User: The target is a phosphoribosyltransferase family protein from an unclassified Streptomyces.

Target sequence: MLRDVYVKAGVIDTGSYLTTINELCDQLPALRPELLWYVTANLRSRVDLAGVTKVLVEEEKGAPIGVAFSLMSGLPLAMARHYPYDFPSPRVDFSSEYDRSTLHVNGIEAGDRVCIVDDTLSTGGTVSALIQAVERQGAKVEHFAVVVEKEGNGGRERLEGEFGIPVHSLLTVRITAGQVEFVEGIC

Starting minibinder: MTREDYRAIQRLFDEYAATQKRIRERRAATDDEGERARLDELSEEVYEGLMAGYRAIMREIARRL

Folding the sequences together gives this model.
Amino acid sequence: MLRDVYVKAGVIDTGSYLTTINELCDQLPALRPELLWYVTANLRSRVDLAGVTKVLVEEEKGAPIGVAFSLMSGLPLAMARHYPYDFPSPRVDFSSEYDRSTLHVNGIEAGDRVCIVDDTLSTGGTVSALIQAVERQGAKVEHFAVVVEKEGNGGRERLEGEFGIPVHSLLTVRITAGQVEFVEGIC
Amino acid sequence: MTREDYRAIQRLFDEYAATQKRIRERRAATDDEGERARLDELSEEVYEGLMAGYRAIMREIARRL
Repeated sequence: MLRDVYVKAGVIDTGSYLTTINELCDQLPALRPELLWYVTANLRSRVDLAGVTKVLVEEEKGAPIGVAFSLMSGLPLAMARHYPYDFPSPRVDFSSEYDRSTLHVNGIEAGDRVCIVDDTLSTGGTVSALIQAVERQGAKVEHFAVVVEKEGNGGRERLEGEFGIPVHSLLTVRITAGQVEFVEGIC
Repeated sequence: MTREDYRAIQRLFDEYAATQKRIRERRAATDDEGERARLDELSEEVYEGLMAGYRAIMREIARRL
């Protein structure tokens, strides 16, 4: 089910890196409820949620998975958002190598124990900044759960080595010109 | 939906997670391709069982409305 999404996906050369446009991450074609159920139920099954108080997702591609994960776990959903609030509010700014915008981390409070959920792990730069922002608020990131992990981009090593945060993934891939290679994981 | 309904849903997902973990452990412990294929089929059957269980809970909730 999941591998077929990446078999059918187009590989896109952005000039800076290779990526895919696919049903899961881009809703091109529209995301089937069966696929969202399958990937999210299996992702939840990989994470020990004992003591976890919040699910955190960042806008945009991971958001549908984060919503489904919240429903399946019974945990409240927090979100890092681009929305430009025009009133004083609790927020944390960060930027990544590929994104220079401000994200507002909504729904995290001191004492929270957080599971971050996302669609894809590449270099880990964006999620590393998010982890630091959460921890500055007096919360702790316990898990990072991601549907697809890109092998060789250093993301897992960064999160597990530098932050001591377990990475849980369903499918490991390598993207080359013209194709997606499946290294390991579910079908 | 009541708190009891949420707990029933969480027990269903917890049982699913425990069963899938046992299947993954058995799969990792064998080199036999036939056994690996059987465990993959079993994992899909367990997923269909999760979906059936969830739908049954949701039907019961709907009948009370």

Expert: Every structure and outcome here comes from computation, and none is measured.

User: The first step pairs R24Q with M51K. Binder R24 lies against target R46 despite their like charges, and binder M51 rests on target W37. Would the pair help or hurt the interaction?

Expert: Hurt, and badly, by prediction. The binder has no reliable placement. A charged lysine may suit the target's W37 ring less than a greasy methionine does, but either swap could be responsible. The starting design remains the current lead.

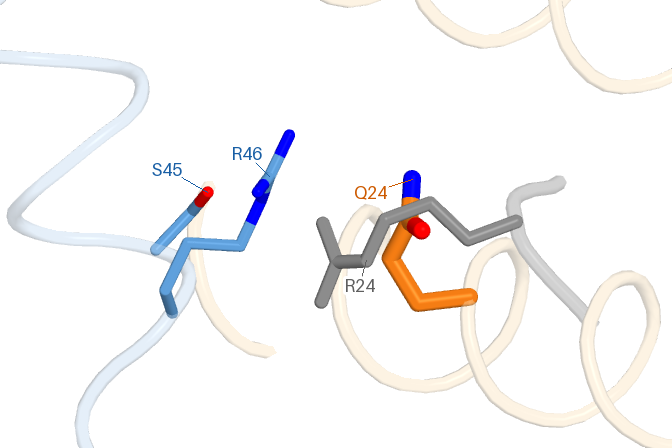
R24Q near target S45 and R46, with the old side chain gray, the new one orange and target residues blue. Each close-up shows one of several predicted models, with close polar atoms joined by dashes; the text goes by what most predictions agree on, which may be fewer bonds.

User: State whether R24W alone, replacing that arginine beside target R46, is favourable or unfavourable for binding.

Expert: Unfavourable, in the prediction, and the binding position becomes uncertain. Removing the like charge is not enough, perhaps because arginine's long, flexible chain fits here better than a rigid ring.

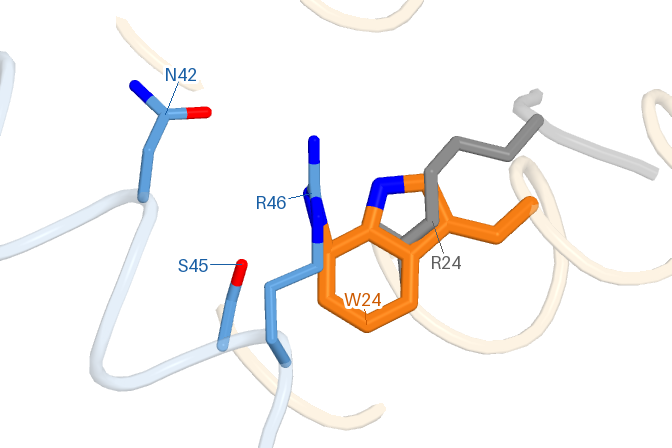
R24W beside target N42, S45 and R46.

User: Binder D14 forms a salt bridge with target R44, while binder R24 meets target R46. Should D14S with R24Y be considered a downgrade from the current lead?

Expert: Yes, a large predicted downgrade, with no convincing docked arrangement. Serine cannot supply the negative charge for the salt bridge, which may compound the cost of replacing R24.

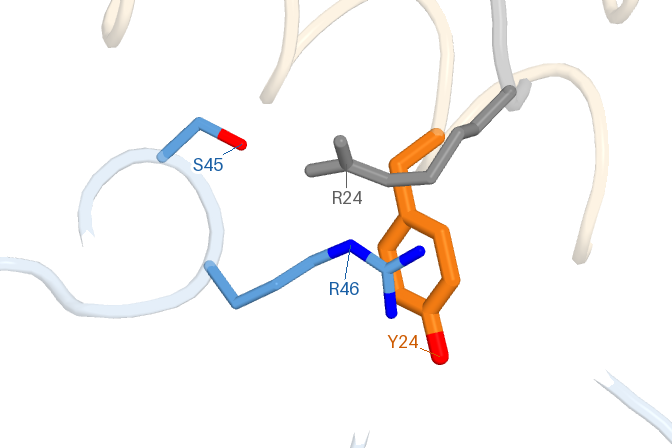
R24Y next to target S45 and R46.

User: Binder A17 touches target S45. Binder Y47 lies against target Y38 and hydrogen-bonds to its backbone. Assess whether A17G with Y47R damages binding.

Expert: It does; modelled binding suffers greatly, and the new contacts cannot be trusted. Glycine may loosen the binder's first helix, while arginine removes an aromatic surface from the second.

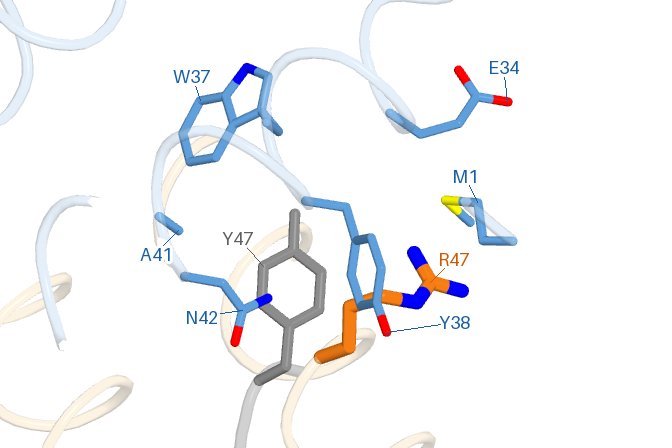
Y47R among target residues including W37, Y38 and A41.

User: Binder Y16 touches target A41 and S45 and hydrogen-bonds to target N42. Does Y16H strengthen binding when paired with Y47W, at the tyrosine facing target Y38?

Expert: No, predicted binding gets much weaker, and no clear pose emerges. Both replacements are aromatic, so ring size or shape probably matters at one or both positions.

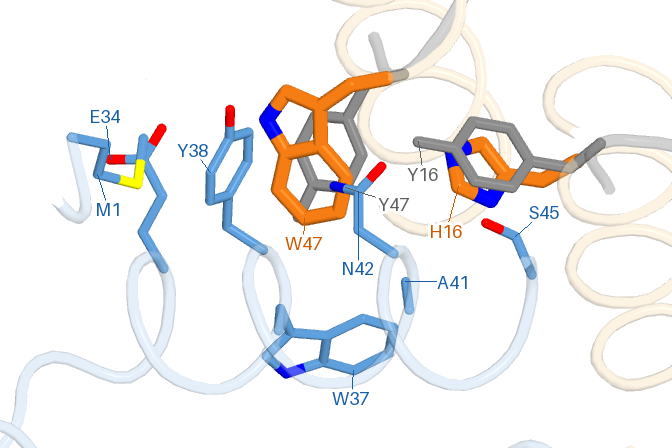
Y47W and Y16H, with target residues including Y38, A41, N42 and S45.

User: Binder Q10 hydrogen-bonds to the target's R44 and M72 backbone and touches its S73. Could Q10L, together with Y16F at the tyrosine bonded to target N42, cost the binder some grip?

Expert: No, the modelled grip tightens, and this becomes the current lead. L10 settles against target S73 and G74, and F16 against target A41, N42 and S45. Binder Q20 now hydrogen-bonds to target N42 and touches target S45, whose backbone gains a hydrogen bond from binder R24. Dropping the tyrosine hydroxyl may free N42 for Q20, though neither swap can be credited alone.

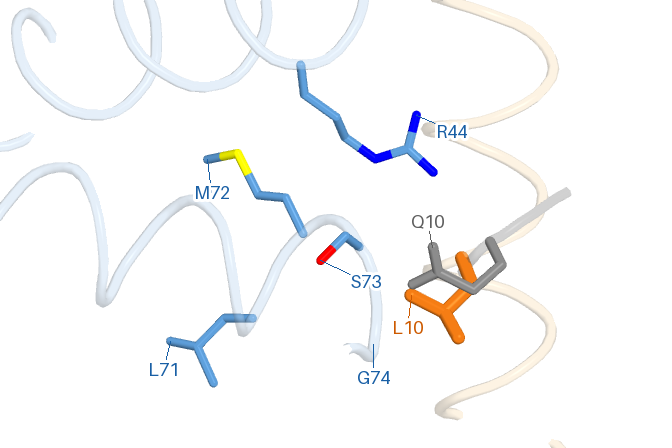
Q10L near target R44, M72, S73 and G74.

User: Binder V46, in the second helix, has no lasting contact with the target. Would V46A help or hurt?

Expert: Help, according to the prediction, so A46 joins the current lead. The alanine makes no lasting contact either, so the contacts don't explain the gain.

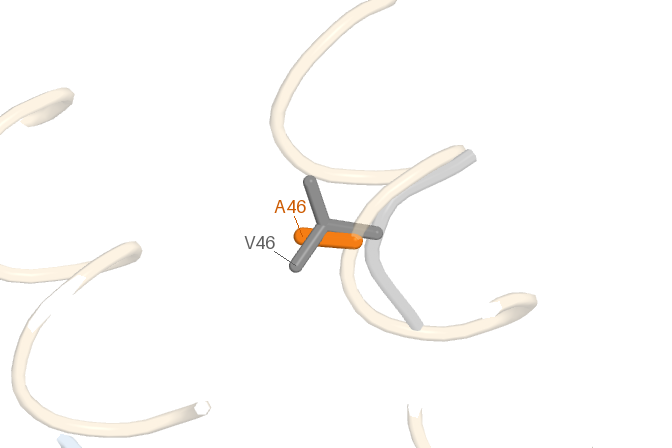
V46A, with no target residue near enough to draw.

User: Binder E44 both touches and hydrogen-bonds to target Y38. State whether E44M is favourable or unfavourable.

Expert: Strongly unfavourable, as computed. M44 still touches target Y38 but makes no hydrogen bond, and binder Y6 loses its bond to the backbone of target L71. This suggests that Y38 needs a polar partner here as well as packing.

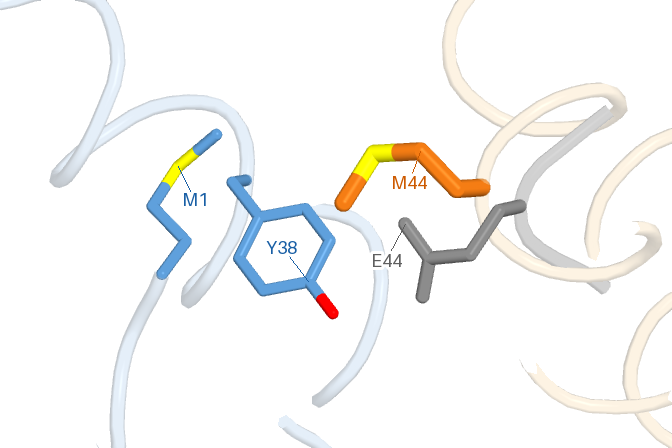
E44M beside target M1 and Y38.

User: In the current lead, R24 meets target S45 and R46, and Y47 covers target W37, Y38 and A41. Is R24F with Y47A a downgrade?

Expert: Yes, a steep predicted downgrade, leaving the binder's placement unresolved. Neither new side chain can hydrogen-bond to the target backbone as the old ones do, and alanine probably leaves a gap where the ring sits.

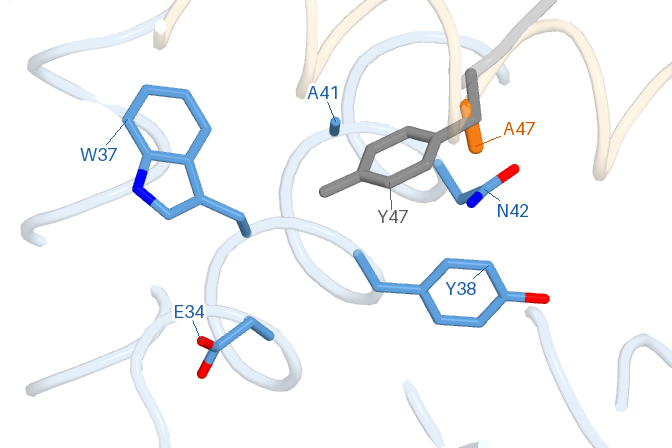
Y47A facing target residues including W37, Y38 and A41.

User: Binder F13 sits against target W37, R44 and M72, while binder L65, at the chain's end, has no regular target contact. Assess whether F13V with L65Q damages binding.

Expert: It doesn't; predicted binding improves, and both swaps enter the current lead. V13 only grazes those three residues, while binder L10 gains contact with target M72. A smaller side chain may let the helix seat better, but its effect cannot be separated from that of L65Q.

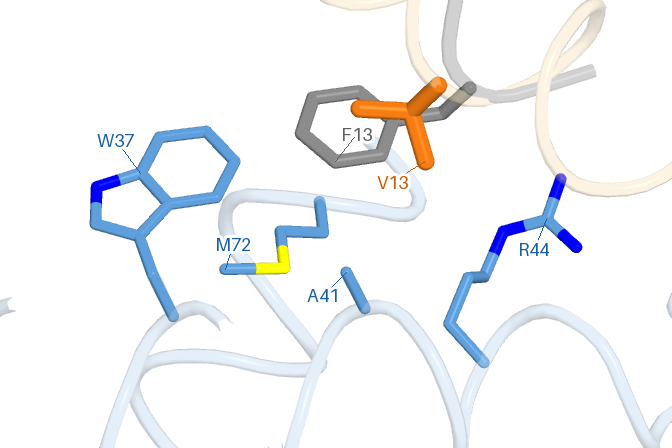
F13V near target W37, A41, R44 and M72.

User: Binder Y47 now contacts target W37 and Y38, and binder M51 leans on the same tryptophan. Does Y47M with M51F strengthen binding?

Expert: No, it is expected to get far weaker. M47 keeps only the packing against target Y38, without the backbone hydrogen bond. F51 reaches target E34 and W37, binder V13 and L50 close in on W37, and V13 also meets target M72. However, binder Y6 and E44 lose their hydrogen bonds, and binder F16 leaves target S45. The added nonpolar contact apparently fails to repay those losses.

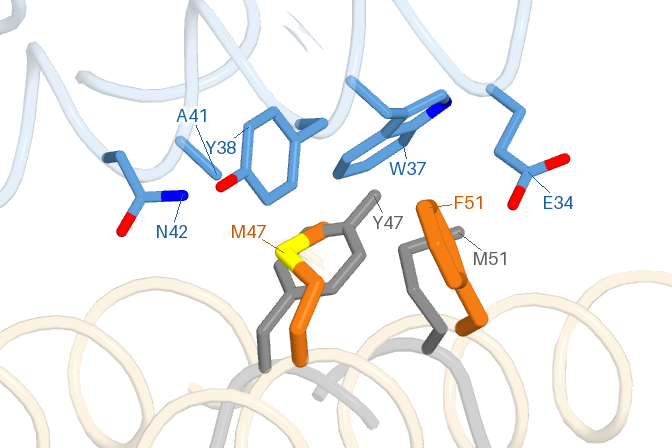
Y47M and M51F, with target residues including E34, W37 and Y38.

User: Binder Q20 bonds to target N42 and touches target S45, and binder Y54 lies on target W37. Could Q20S with Y54P cost some grip?

Expert: Yes, the computed grip loosens sharply. S20 loses the hydrogen bond and just brushes target S45 and R46, while P54 still touches target W37. Serine is probably too short, and proline may distort the second helix.

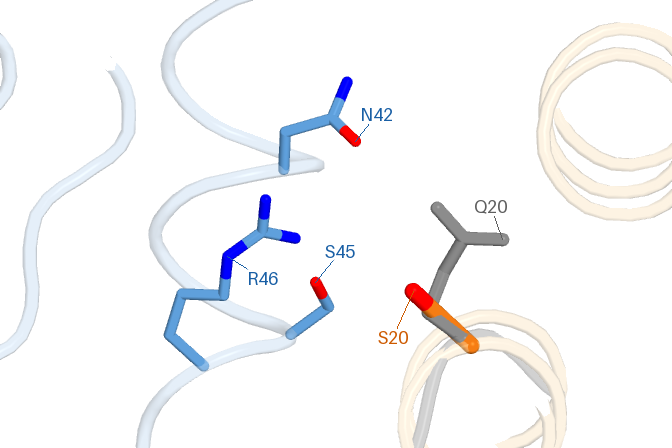
Q20S beside target N42, S45 and R46.

User: Binder L50 skims target W37 and A41, close to where binder Y54 meets W37. Would L50R with Y54F help or hurt?

Expert: Hurt considerably, in the prediction, with no dependable pose. A charge beside the target's tryptophan is a plausible cause, although losing the Y54 hydroxyl may also matter.

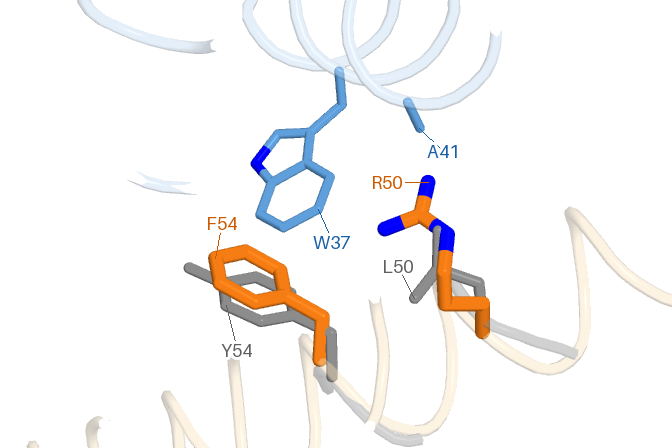
Y54F and L50R near target W37 and A41.

User: Binder L10 rests on target M72, S73 and G74, and binder M51 on target W37. Is L10V with M51Q favourable or unfavourable?

Expert: Very unfavourable, as modelled. V10 makes only glancing contact with target L71 through G74. Q51 still meets target W37, but binder E44 loses its packing against target Y38. Valine may lack the reach, and glutamine may be too polar for the ring.

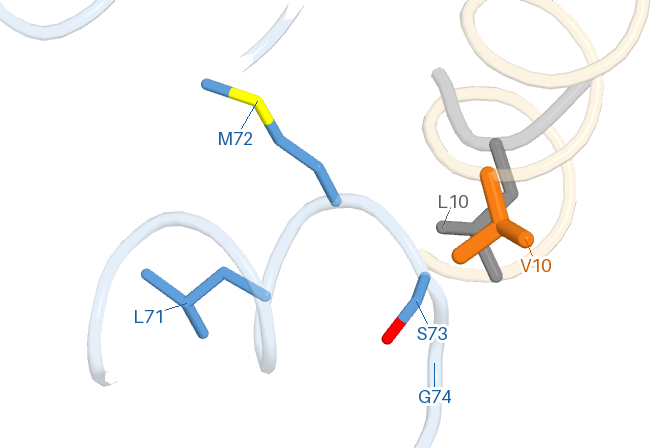
L10V alongside target L71, M72, S73 and G74.

User: Binder I9 hardly reaches target W37, whereas binder Y47 presses against target W37 and Y38. Should I9F with Y47L count as a downgrade?

Expert: Yes, a major one is predicted. F9 contacts target W37 and M72, and L47 touches target Y38 without the backbone bond. Binder Y6 gains contact with target G74, and binder L50 with target W37. Yet binder L10 leaves target M72, and binder E44 loses target Y38 entirely. The E44 hydrogen bond also disappears in the Y47M pair, so Y47 may help hold it in place.

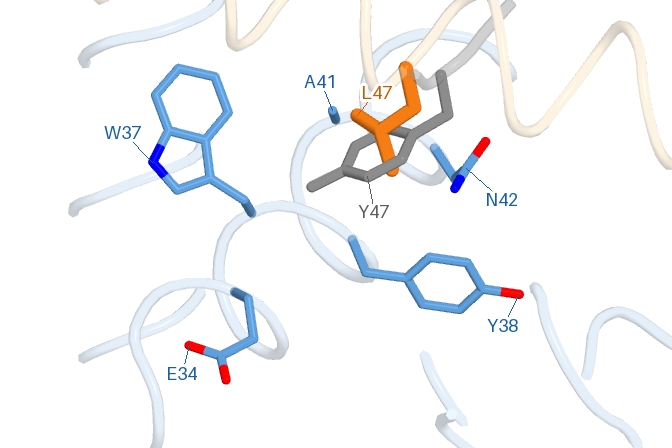
Y47L near target residues including W37, Y38 and A41.

User: Binder E44 hydrogen-bonds to target Y38, and binder L50 lightly touches target W37 and A41. Assess whether E44P with L50D damages binding.

Expert: It does; predicted binding suffers heavily, and no settled pose is found. Proline removes the hydrogen-bonding group and may bend the helix, while aspartate puts a charge near a nonpolar patch.

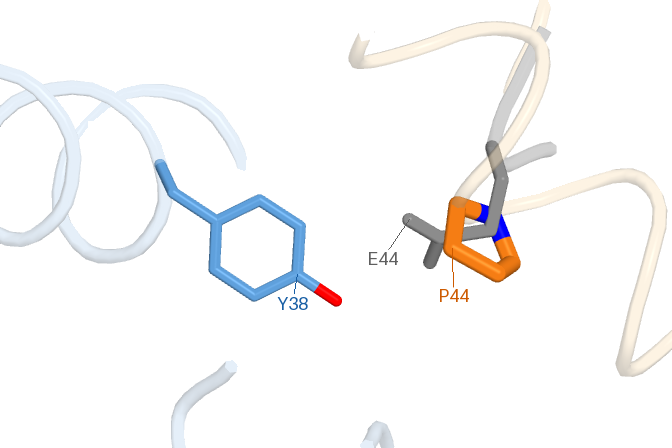
E44P beside target Y38.

User: Which design is best overall, and what does this target want from a binder?

Expert: The best carries Q10L, F13V, Y16F, V46A and L65Q. It is predicted to bind far better than the start, with a confidently modelled interface.

Final sequence: MTREDYRAILRLVDEFAATQKRIRERRAATDDEGERARLDELSEEAYEGLMAGYRAIMREIARRQ

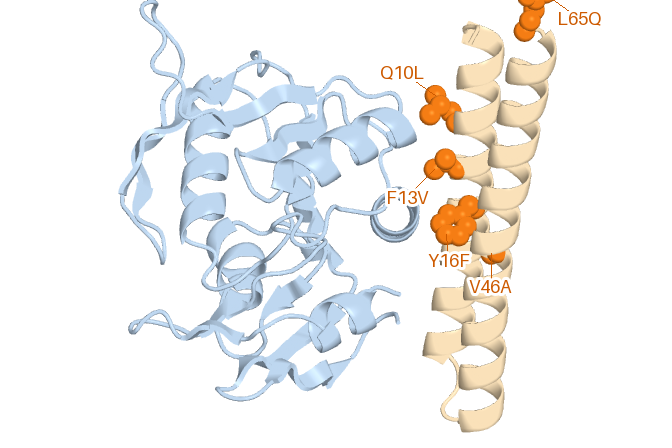
The whole final complex, with the target pale blue, the binder pale orange and side chains that differ from the start as orange spheres.

On the binder's first helix, the predictions favour nonpolar packing: L10 on target M72 through G74, F16 on target A41, N42 and S45, and small A17 on target S45, with valine sufficient at position 13. Polar links accompany it, from binder Y6 to the target's L71 backbone, D14 to its R44, Q20 to its N42, and R24 to its S45 backbone.

On the second helix, they favour hydrogen bonds to target Y38 from binder E44 and Y47, with the rings of Y47 and Y54 and the nonpolar chain of M51 covering target W37.

They disfavour methionine for E44 and tryptophan for R24, despite the like charge beside that arginine. Paired swaps give less direct reasons to avoid replacing Y47, shortening L10, D14 or Q20, placing charge at binder positions 50 or 51, or adding proline or glycine to the helices. Extra packing is not favoured when it comes at the expense of the hydrogen bonds to target Y38.